# Reshaping a minibinder for a plant tetratricopeptide repeat domain

The surface this binder covers is mostly helical, with exposed phenylalanines and leucines bordered by polar and charged loops. It belongs to the target, a tetratricopeptide repeat-containing domain from the flowering plant group Mesangiospermae. Every structure and binding effect here is computed, not measured.

Target: MSEPEFSVKRTQHLGSLFFSGLLNEAKGLHKEALRAFRRAYGVEPTYVPSLVSIANVLRQQGMNNLSMPVVESYLTEALRLDGRNHSTWYNIGLLYKEKAKGGEASASIEAVECFEAATVLKESAPVEPFR

Starting binder: MKLSSGSDSPYARRLRRLLRREFRILARGPHPDDAAVIVVRRFLNGEDVSEAELESAFVRLVPGYVRRPRRLAQ

Co-folded model of the target and the binder:
Amino acid sequence: MSEPEFSVKRTQHLGSLFFSGLLNEAKGLHKEALRAFRRAYGVEPTYVPSLVSIANVLRQQGMNNLSMPVVESYLTEALRLDGRNHSTWYNIGLLYKEKAKGGEASASIEAVECFEAATVLKESAPVEPFR
Amino acid sequence: MKLSSGSDSPYARRLRRLLRREFRILARGPHPDDAAVIVVRRFLNGEDVSEAELESAFVRLVPGYVRRPRRLAQ
């Protein structure tokens, strides 16, 4: 009884934090979105959407030699936690695309492979399509 | 803040895009007839759903997802 109540409070807090991140991201408030997603990650480190969202917001703010390893780290952990999450693979593809722009020409091949993996996983997902 | 059906609001469009991505993951656990799933689907289909109602539905879906994945590493 008490264990389910404690678990529900924690996951409700996670949900509120993550939703706040989505709202701020939709408003274009990247710093606020990132803060909320990082707090959600702190509450539940295995909640893959937090990791992917942190990586995505950091990428949108502009990647450089300092931030690129951080983005890669979040996506690598997300992949370790859930290797079949199409969103993780899509964001890894975006990371490789940025590397290719920075002069790593071979990264273009990795980007395509990641995008193809994301497409396959998305198409095989047992989620009812929206109209 | 109210999120209206048929709105071309850039905010509502961006939120719908972001939420559509997350909903695929969240809906993998709950029944299709779950009230929270229905609320999110209504919003994604352009129906009127308040921000508070949407938040409540989203928060209810998170426990199902968190309980499901332990560690998928091999």
């Amino acid at each position: 009884m008490s264990e389910p109540e404690f678990s529900v409070k924690r996951t409700q807090h996670l949900g509120s934090l993550f939703f706040s991140g989505l709202l701020n991201e939709a408003k274009g408030l990247h710093k606020e979105a990132l803060r909320a997603f990082r707090r959600a990650y702190g509450v539940e480190p295995t909640y893959v959407p937090s990791l992917v969202s942190i990586a995505n917001v950091l990428r949108q703010q502009g990647m450089n030699n300092l931030s690129m390893p951080v983005v890669e780290s979040y996506l690598t952990e997300a992949l370790r936690l859930d290797g079949r999450n199409h969103s993780t693979w899509y964001n890894i593809g975006l990371l490789y695309k940025e590397k290719a722009k920075g002069g790593e020409a071979s990264a273009s091949i990795e980007a395509v492979e990641c995008f193809e993996a994301a497409t396959v996983l998305k198409e095989s997902a047992p989620v009812e399509p929206f109209r | 803040m109210k999120l209206s059906s048929g709105s071309d609001s850039p905010y509502a469009r961006r939120l719908r895009r972001l939420l559509r991505r997350e909903f695929r993951i969240l809906a993998r656990g709950p029944h299709p007839d779950d009230a929270a799933v229905i609320v999110v689907r209504r919003f994604l289909n352009g129906e009127d759903v308040s921000e508070a109602e949407l938040e409540s539905a989203f928060v209810r879906l998170v426990p199902g997802y968190v309980r499901r994945p332990r560690r998928l590493a091999q």

The 74-residue minibinder lays helices 1 and 3 against the target, while helix 2 reaches the target's tail. Replacements always refer to binder residues. Each design is made from, and compared with, the reference: the best design so far, initially the starting binder.

## Design 1

Do L19A, E22V and L44I strengthen or weaken the predicted complex?

Result: They weaken it greatly, leaving no reliable pose. In the reference, helix 1's Leu19 grazes target Leu22, Glu22 lies against target Phe18 and Leu22, and helix 2's Leu44 meets target Phe130. Shorter or β-branched side chains may fit poorly here, but their effects cannot be separated.

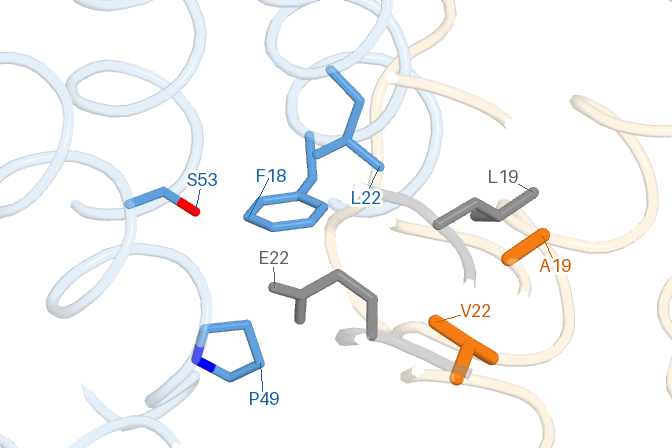
E22V and L19A overlaid on the reference pose near target Phe18 and Leu22, with old side chains gray, new ones orange and target residues blue. Throughout, dashed lines are the polar contacts of just the one model drawn; the text follows the consensus of the predictions, so the two can differ.

## Design 2

What do R14V, R24H and V66L do to the predicted strength of the complex?

Result: They reduce it sharply, and the binder shifts. Val14 still touches target Ala26 but lacks arginine's hydrogen bond to its backbone. His24 only brushes target His86, where arginine packed. Leu66 keeps target Tyr47 and trades Glu44 for Thr11 and Leu14. The weakened helix 1 contacts may contribute.

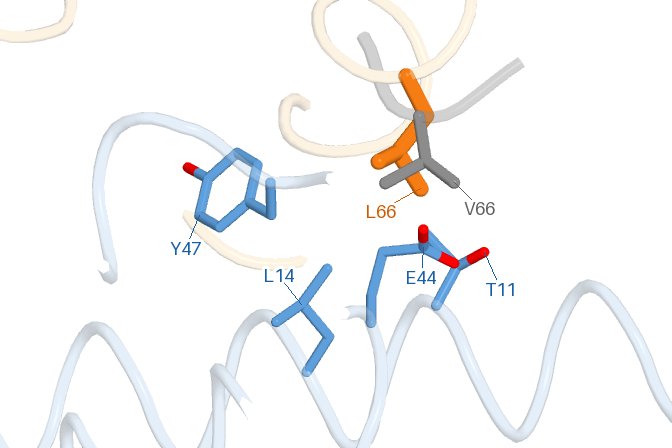
V66L beside target Thr11, Leu14, Glu44 and Tyr47.

## Design 3

Suppose you are considering ordering the L15W, R21S, E55L variant. Is it predicted to bind better or worse than the reference?

Result: Far worse; no dependable pose emerges. The reference's Leu15 nestles against target Leu22, Leu23 and Ala26, Arg21 skims target Glu25, and Glu55 rests on target Phe19. Tryptophan may be too bulky for that first patch, though either other replacement could be responsible.

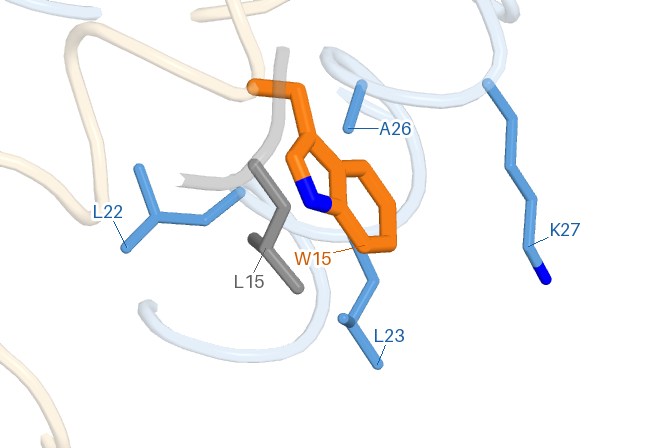
L15W overlaid on the reference pose near target Leu22, Leu23 and Ala26.

## Design 4

Does A73V strengthen or weaken the modelled complex?

Result: It does neither, so the reference stays. Near the end of helix 3, neither alanine nor valine keeps steady contact with the target. Binder Val62 picks up target Tyr47, without evident benefit.

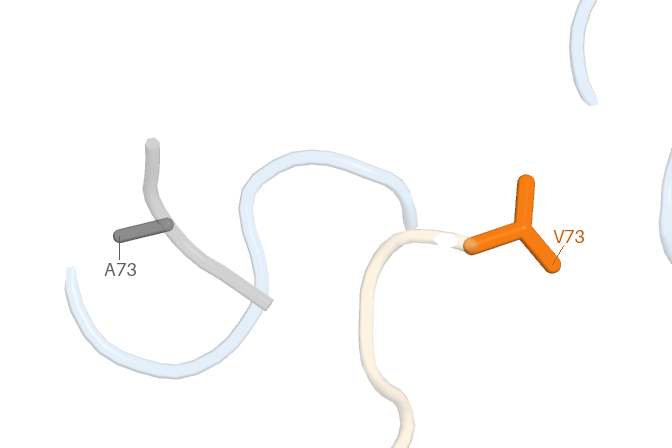
A73V, with the old binder overlaid on the new pose and no target residue close enough to draw.

## Design 5

What does E51I do to the predicted strength of the complex?

Result: It lowers it drastically. Glu51, in helix 3, lies against target Leu23, whereas Ile51 meets target Ala26 and Lys27 in a different pose. An extra hydrophobic side chain at this edge may encourage a poorer arrangement.

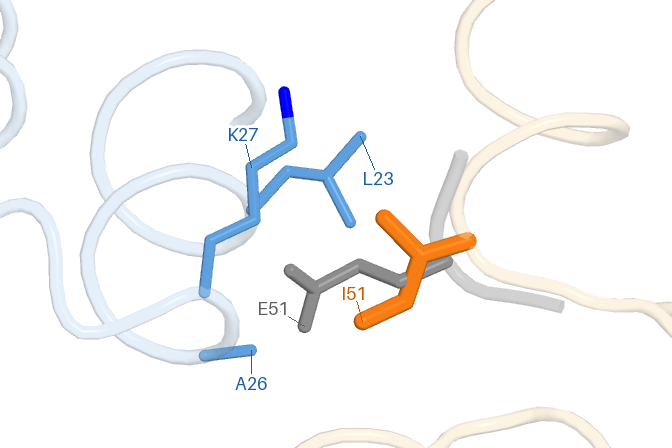
E51I near target Leu23, Ala26 and Lys27, with the old binder overlaid on the new pose.

## Design 6

Before ordering G6R, Y11Q and L72A together, should you expect better or worse binding?

Result: Much worse binding is predicted, with no trustworthy pose. In the reference, loop residue Gly6 has no steady partner, Tyr11 covers target Ala26 and Lys27, and Leu72 just grazes target Arg80. These contacts do not reveal which replacement does the damage.

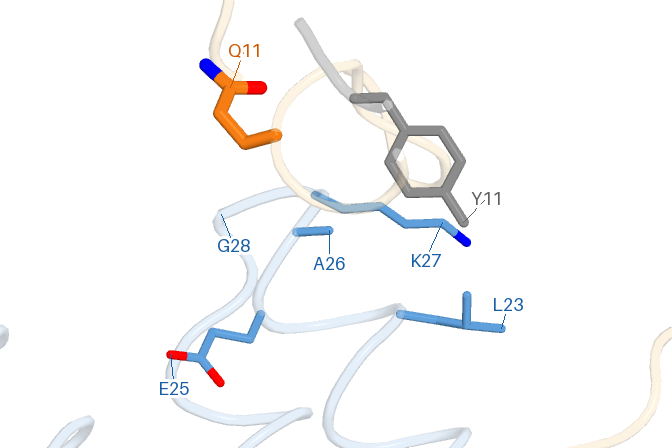
Y11Q overlaid on the reference pose near target Ala26 and Lys27.

## Design 7

Does R14N strengthen or weaken the predicted complex?

Result: Neither, and Arg14 stays. Asparagine preserves both the packing on target Ala26 and the hydrogen bond to its backbone, while binder Arg21 gains a salt bridge to target Glu25. A neutral hydrogen-bond donor apparently suffices here.

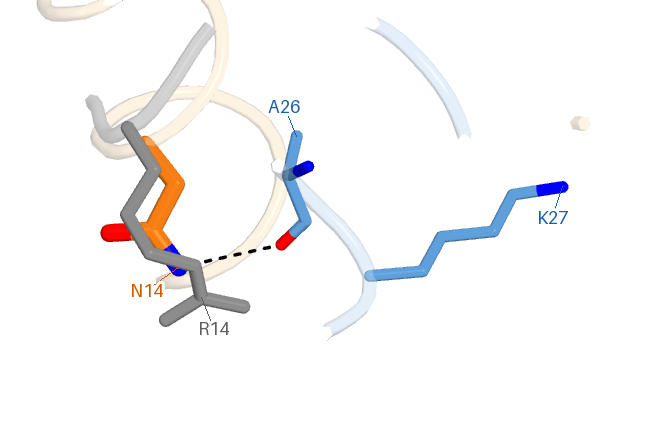
R14N beside target Ala26 and Lys27.

## Design 8

What does P69R do to the modelled strength of the complex?

Result: It increases it, making this the new reference. Pro69 has no steady partner, but arginine reaches from helix 3 to form a salt bridge with target Asp82. Binder Arg70 also pairs with target Glu44, despite nearing target Arg10, and Phe58 gains target Gly15. Charge pairing may help, as may removing a proline from the helix.

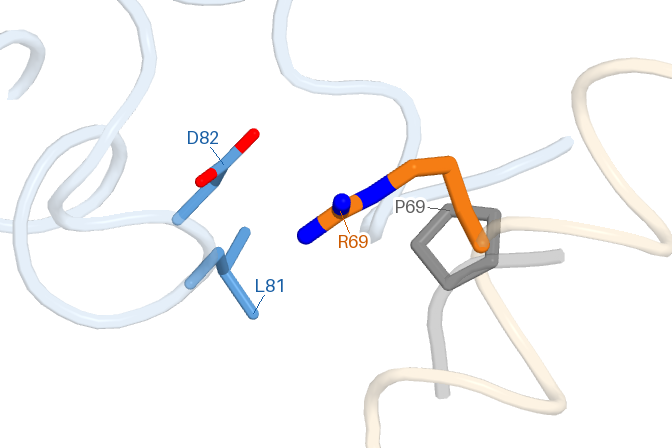
P69R beside target Leu81 and Asp82.

## Design 9

If you order E22Q, is it predicted to bind better or worse than the reference?

Result: Worse. Glutamine keeps target Phe18 and hydrogen-bonds to target Ser53, but gives up target Leu22. Binder Arg69 also gains a hydrogen bond to target Leu81's backbone. The lost packing may outweigh these polar additions.

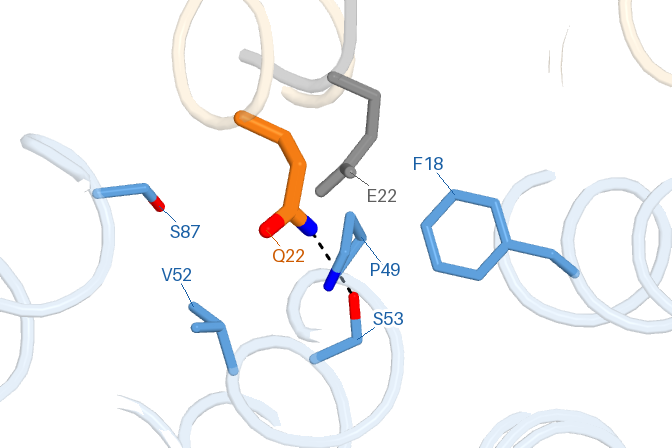
E22Q near target Phe18 and Ser53, with the old binder overlaid on the new pose.

## Design 10

Do R14V, L54F and V59H strengthen or weaken the predicted complex?

Result: They weaken it severely, and no convincing pose remains. Valine cannot supply Arg14's hydrogen bond to target Ala26. In helix 3, Leu54 touches target Phe19 and Val59 fits against target Gln12, Gly15 and Ser16, so rings at these positions might crowd the interface.

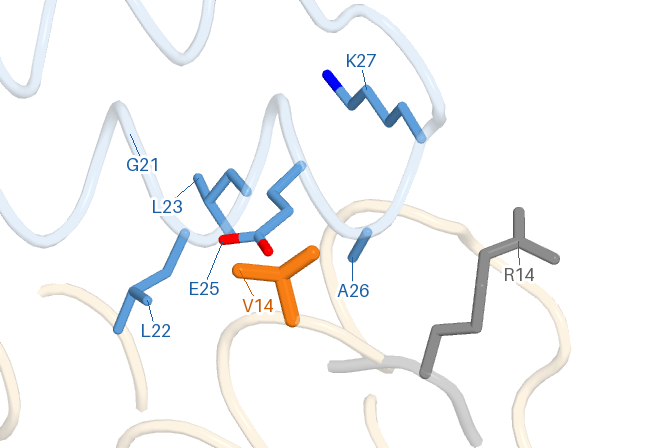
R14V overlaid on the reference pose near target Ala26 and Lys27.

## Design 11

What do Y11M, F23N and F58I do to the computed strength of the complex?

Result: They cut it heavily, and the binder docks differently. Phe58 spans target Gly15, Phe18, Phe19 and Leu22, whereas Ile58 ends up at target Leu66. Met11 leaves target Ala26 and Lys27, and Asn23 loses a faint touch on target Glu128. Losing the central ring is a plausible, unproven cause.

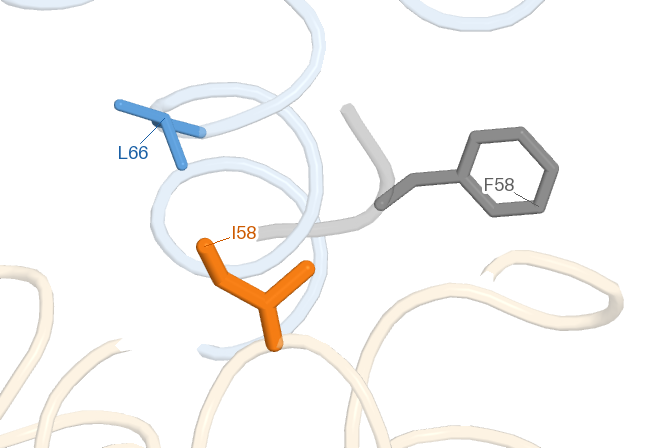
F58I near target Leu66, with the old binder overlaid on the new pose.

## Design 12

You are weighing an order for P63F, V66I and R70K. Is predicted binding better or worse?

Result: Better, and this becomes the reference. Phe63 adds target Val8 to proline's contact with Thr11. Ile66 reaches beyond target Thr11 to Leu14, Glu44 and Tyr47. Lys70 gives up the salt bridge to target Glu44 but avoids target Arg10's like charge. Fuller helix 3 packing may explain the gain, although Phe58 loses target Gly15.

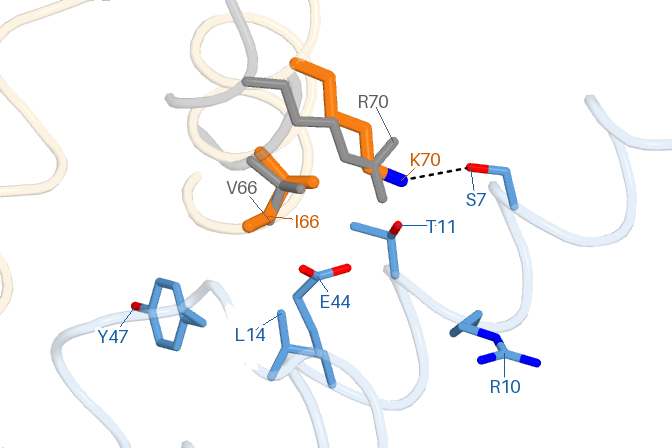
V66I and R70K near target Arg10, Thr11, Leu14, Glu44 and Tyr47.

## Design 13

Does Y11E strengthen or weaken the modelled complex?

Result: It does neither, so Tyr11 stays. Glutamate keeps target Lys27 but loses Ala26, and binder Arg24 leaves target His86. Binder Met1 settles on target Leu23 and Lys27, perhaps compensating. The ring at position 11 seems dispensable.

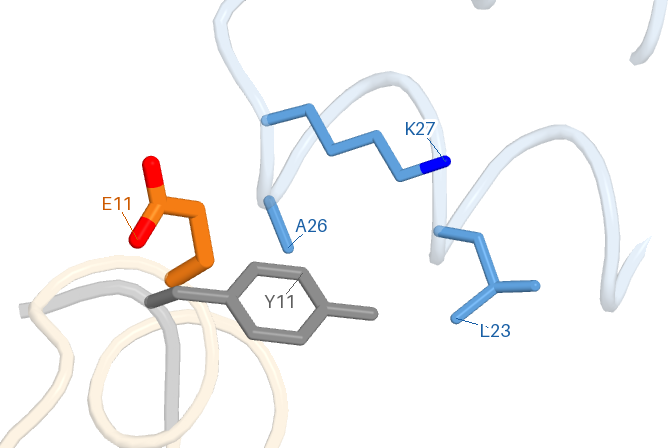
Y11E beside target Leu23, Ala26 and Lys27.

## Design 14

What do L18Y, V59E and Y65M do to the predicted strength of the complex?

Result: They diminish it greatly, and the pose shifts. Tyr18 moves from target Glu25 and Ala26 to Phe18 and Leu22, which binder Glu22 vacates. Glu59 hydrogen-bonds to the target backbone around Gly15, where valine packed, and Met65 trades target Tyr47 for Phe130. New hydrogen bonds apparently cannot repay the disrupted packing.

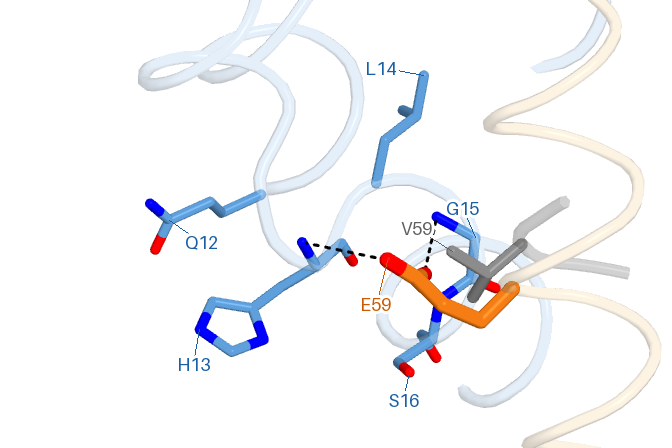
V59E beside target Gln12, His13, Gly15 and Ser16.

## Design 15

Would an order of R69T be predicted to bind better or worse than the reference?

Result: About the same, so Arg69 stays. Threonine loses arginine's hydrogen bond to target Leu81's backbone and finds no steady partner, while binder Arg28 gains one to target Arg84's backbone. Design 8's benefit may therefore owe something to removing proline.

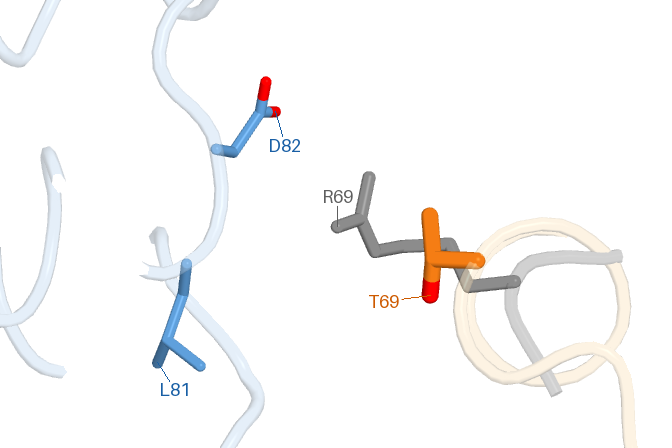
R69T near target Leu81 and Asp82.

## Design 16

Do L15F, E22Q and K70R strengthen or weaken the predicted complex?

Result: Neither, and the reference stands. Phe15 adds target Phe19 to leucine's contacts, Gln22 this time retains both target Phe18 and Leu22, and Arg70 regains target Glu44 and touches Phe6. Binder Leu3 takes over target Leu23 from Glu51. Gains and costs may cancel, but the contacts do not show how.

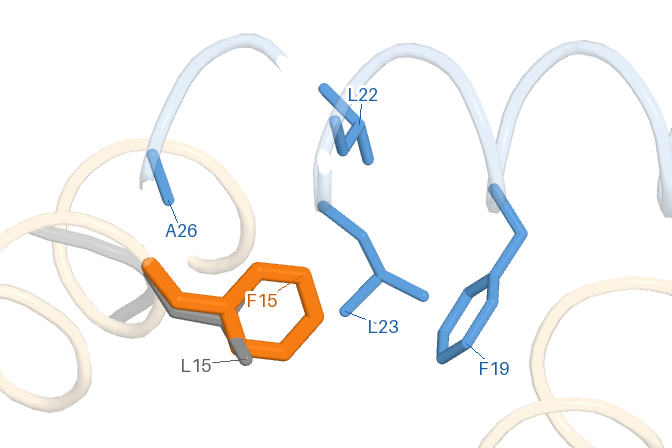
L15F beside target Phe19, Leu22, Leu23 and Ala26.

## Design 17

What do I25A, E55D and I66K do to the modelled strength of the complex?

Result: They reduce it steeply, leaving the pose uncertain. Ile25 touches target Asn85 and Glu55 touches target Phe19; both replacements shorten that reach. Lys66 puts a charge where isoleucine packs against target Thr11, Leu14 and Tyr47, which may be costly despite nearby Glu44.

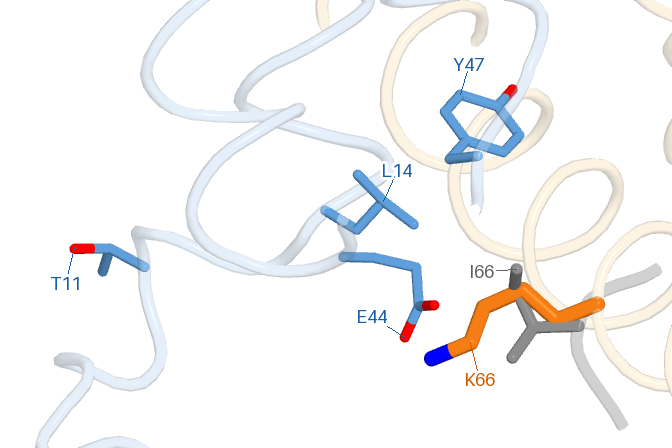
I66K near target Thr11, Leu14, Glu44 and Tyr47.

## Design 18

Considering P32V, R41H and V62L for an order, should you expect better or worse binding?

Result: Worse binding is predicted. Loop residue 32 and helix 2's residue 41 both release the target's tail around Phe130. Leu62 trades target Gly15 for Thr11, while binder Ile66 loses target Thr11 and Leu14, and Phe58 exchanges target Leu22 for Gly15. The larger leucine may displace its neighbors, though the lost tail contacts could also matter.

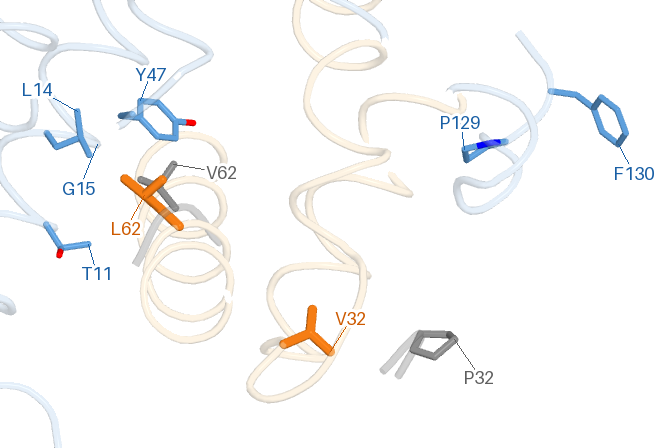
V62L and P32V with target Thr11, Leu14, Gly15, Tyr47 and Phe130.

## Design 19

Do L15F, R24S and F63V strengthen or weaken the predicted complex?

Result: They strengthen it, giving a new reference. Phe15 again adds target Phe19. Ser24 hydrogen-bonds to target His86 and removes a positive charge near target Lys122. Val63 keeps target Thr11 and swaps Val8 for Gln12. Binder Met1 and Leu3 meet target Lys27 and Leu23, respectively, as Glu51 withdraws. Broader packing and less repulsion plausibly contribute together.

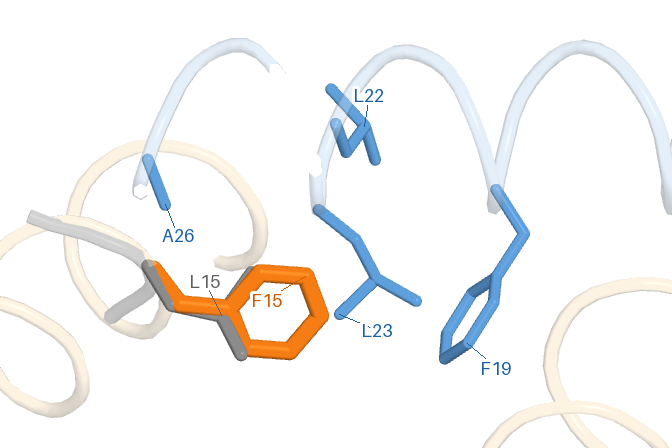
L15F against target Phe19, Leu22, Leu23 and Ala26.

## The final binder

Design 19 is the best overall, carrying L15F, R24S, P63V, V66I, P69R and R70K. Its interface is modelled with confidence, and it is predicted to bind far better than the starting binder.

Final binder: MKLSSGSDSPYARRFRRLLRREFSILARGPHPDDAAVIVVRRFLNGEDVSEAELESAFVRLVVGYIRRRKRLAQ

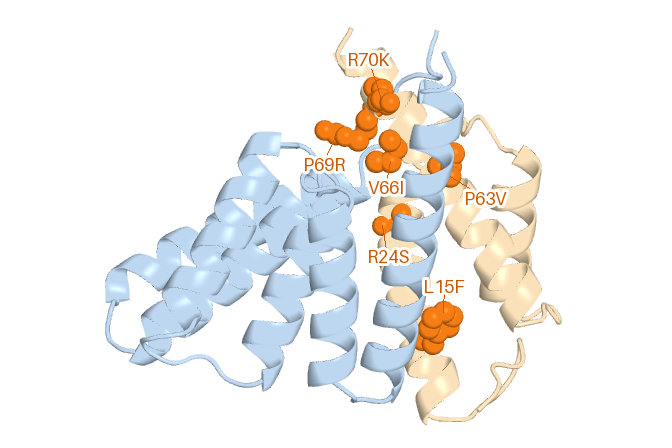
The final complex, with the target pale blue, the binder pale orange and side chains that differ from the start as orange spheres.

## What this target wants

The predictions favor close packing along the target helix running from Thr11 to Ala26. Binder Phe15 and Phe58 cover the hydrophobic patch around target Phe19 and Leu22, supported by Leu18, Glu22, Leu54 and Glu55. Compact Val59, Val62 and Val63 follow the surface around target Gly15 and Thr11, while Tyr65 and Ile66 cover target Tyr47.

At the edges, they favor a hydrogen-bond donor at binder position 14 for target Ala26's backbone, and a small polar residue at 24 for target His86. Arg69 complements target Asp82, though threonine does about as well. Positions 11 and 73 show some tolerance.

On their own, E51I and E22Q lower predicted binding. Evidence from combined replacements is less certain, but argues against losing the ring at 58, enlarging 59 or 62, or placing tryptophan at 15, valine at 14 or lysine at 66.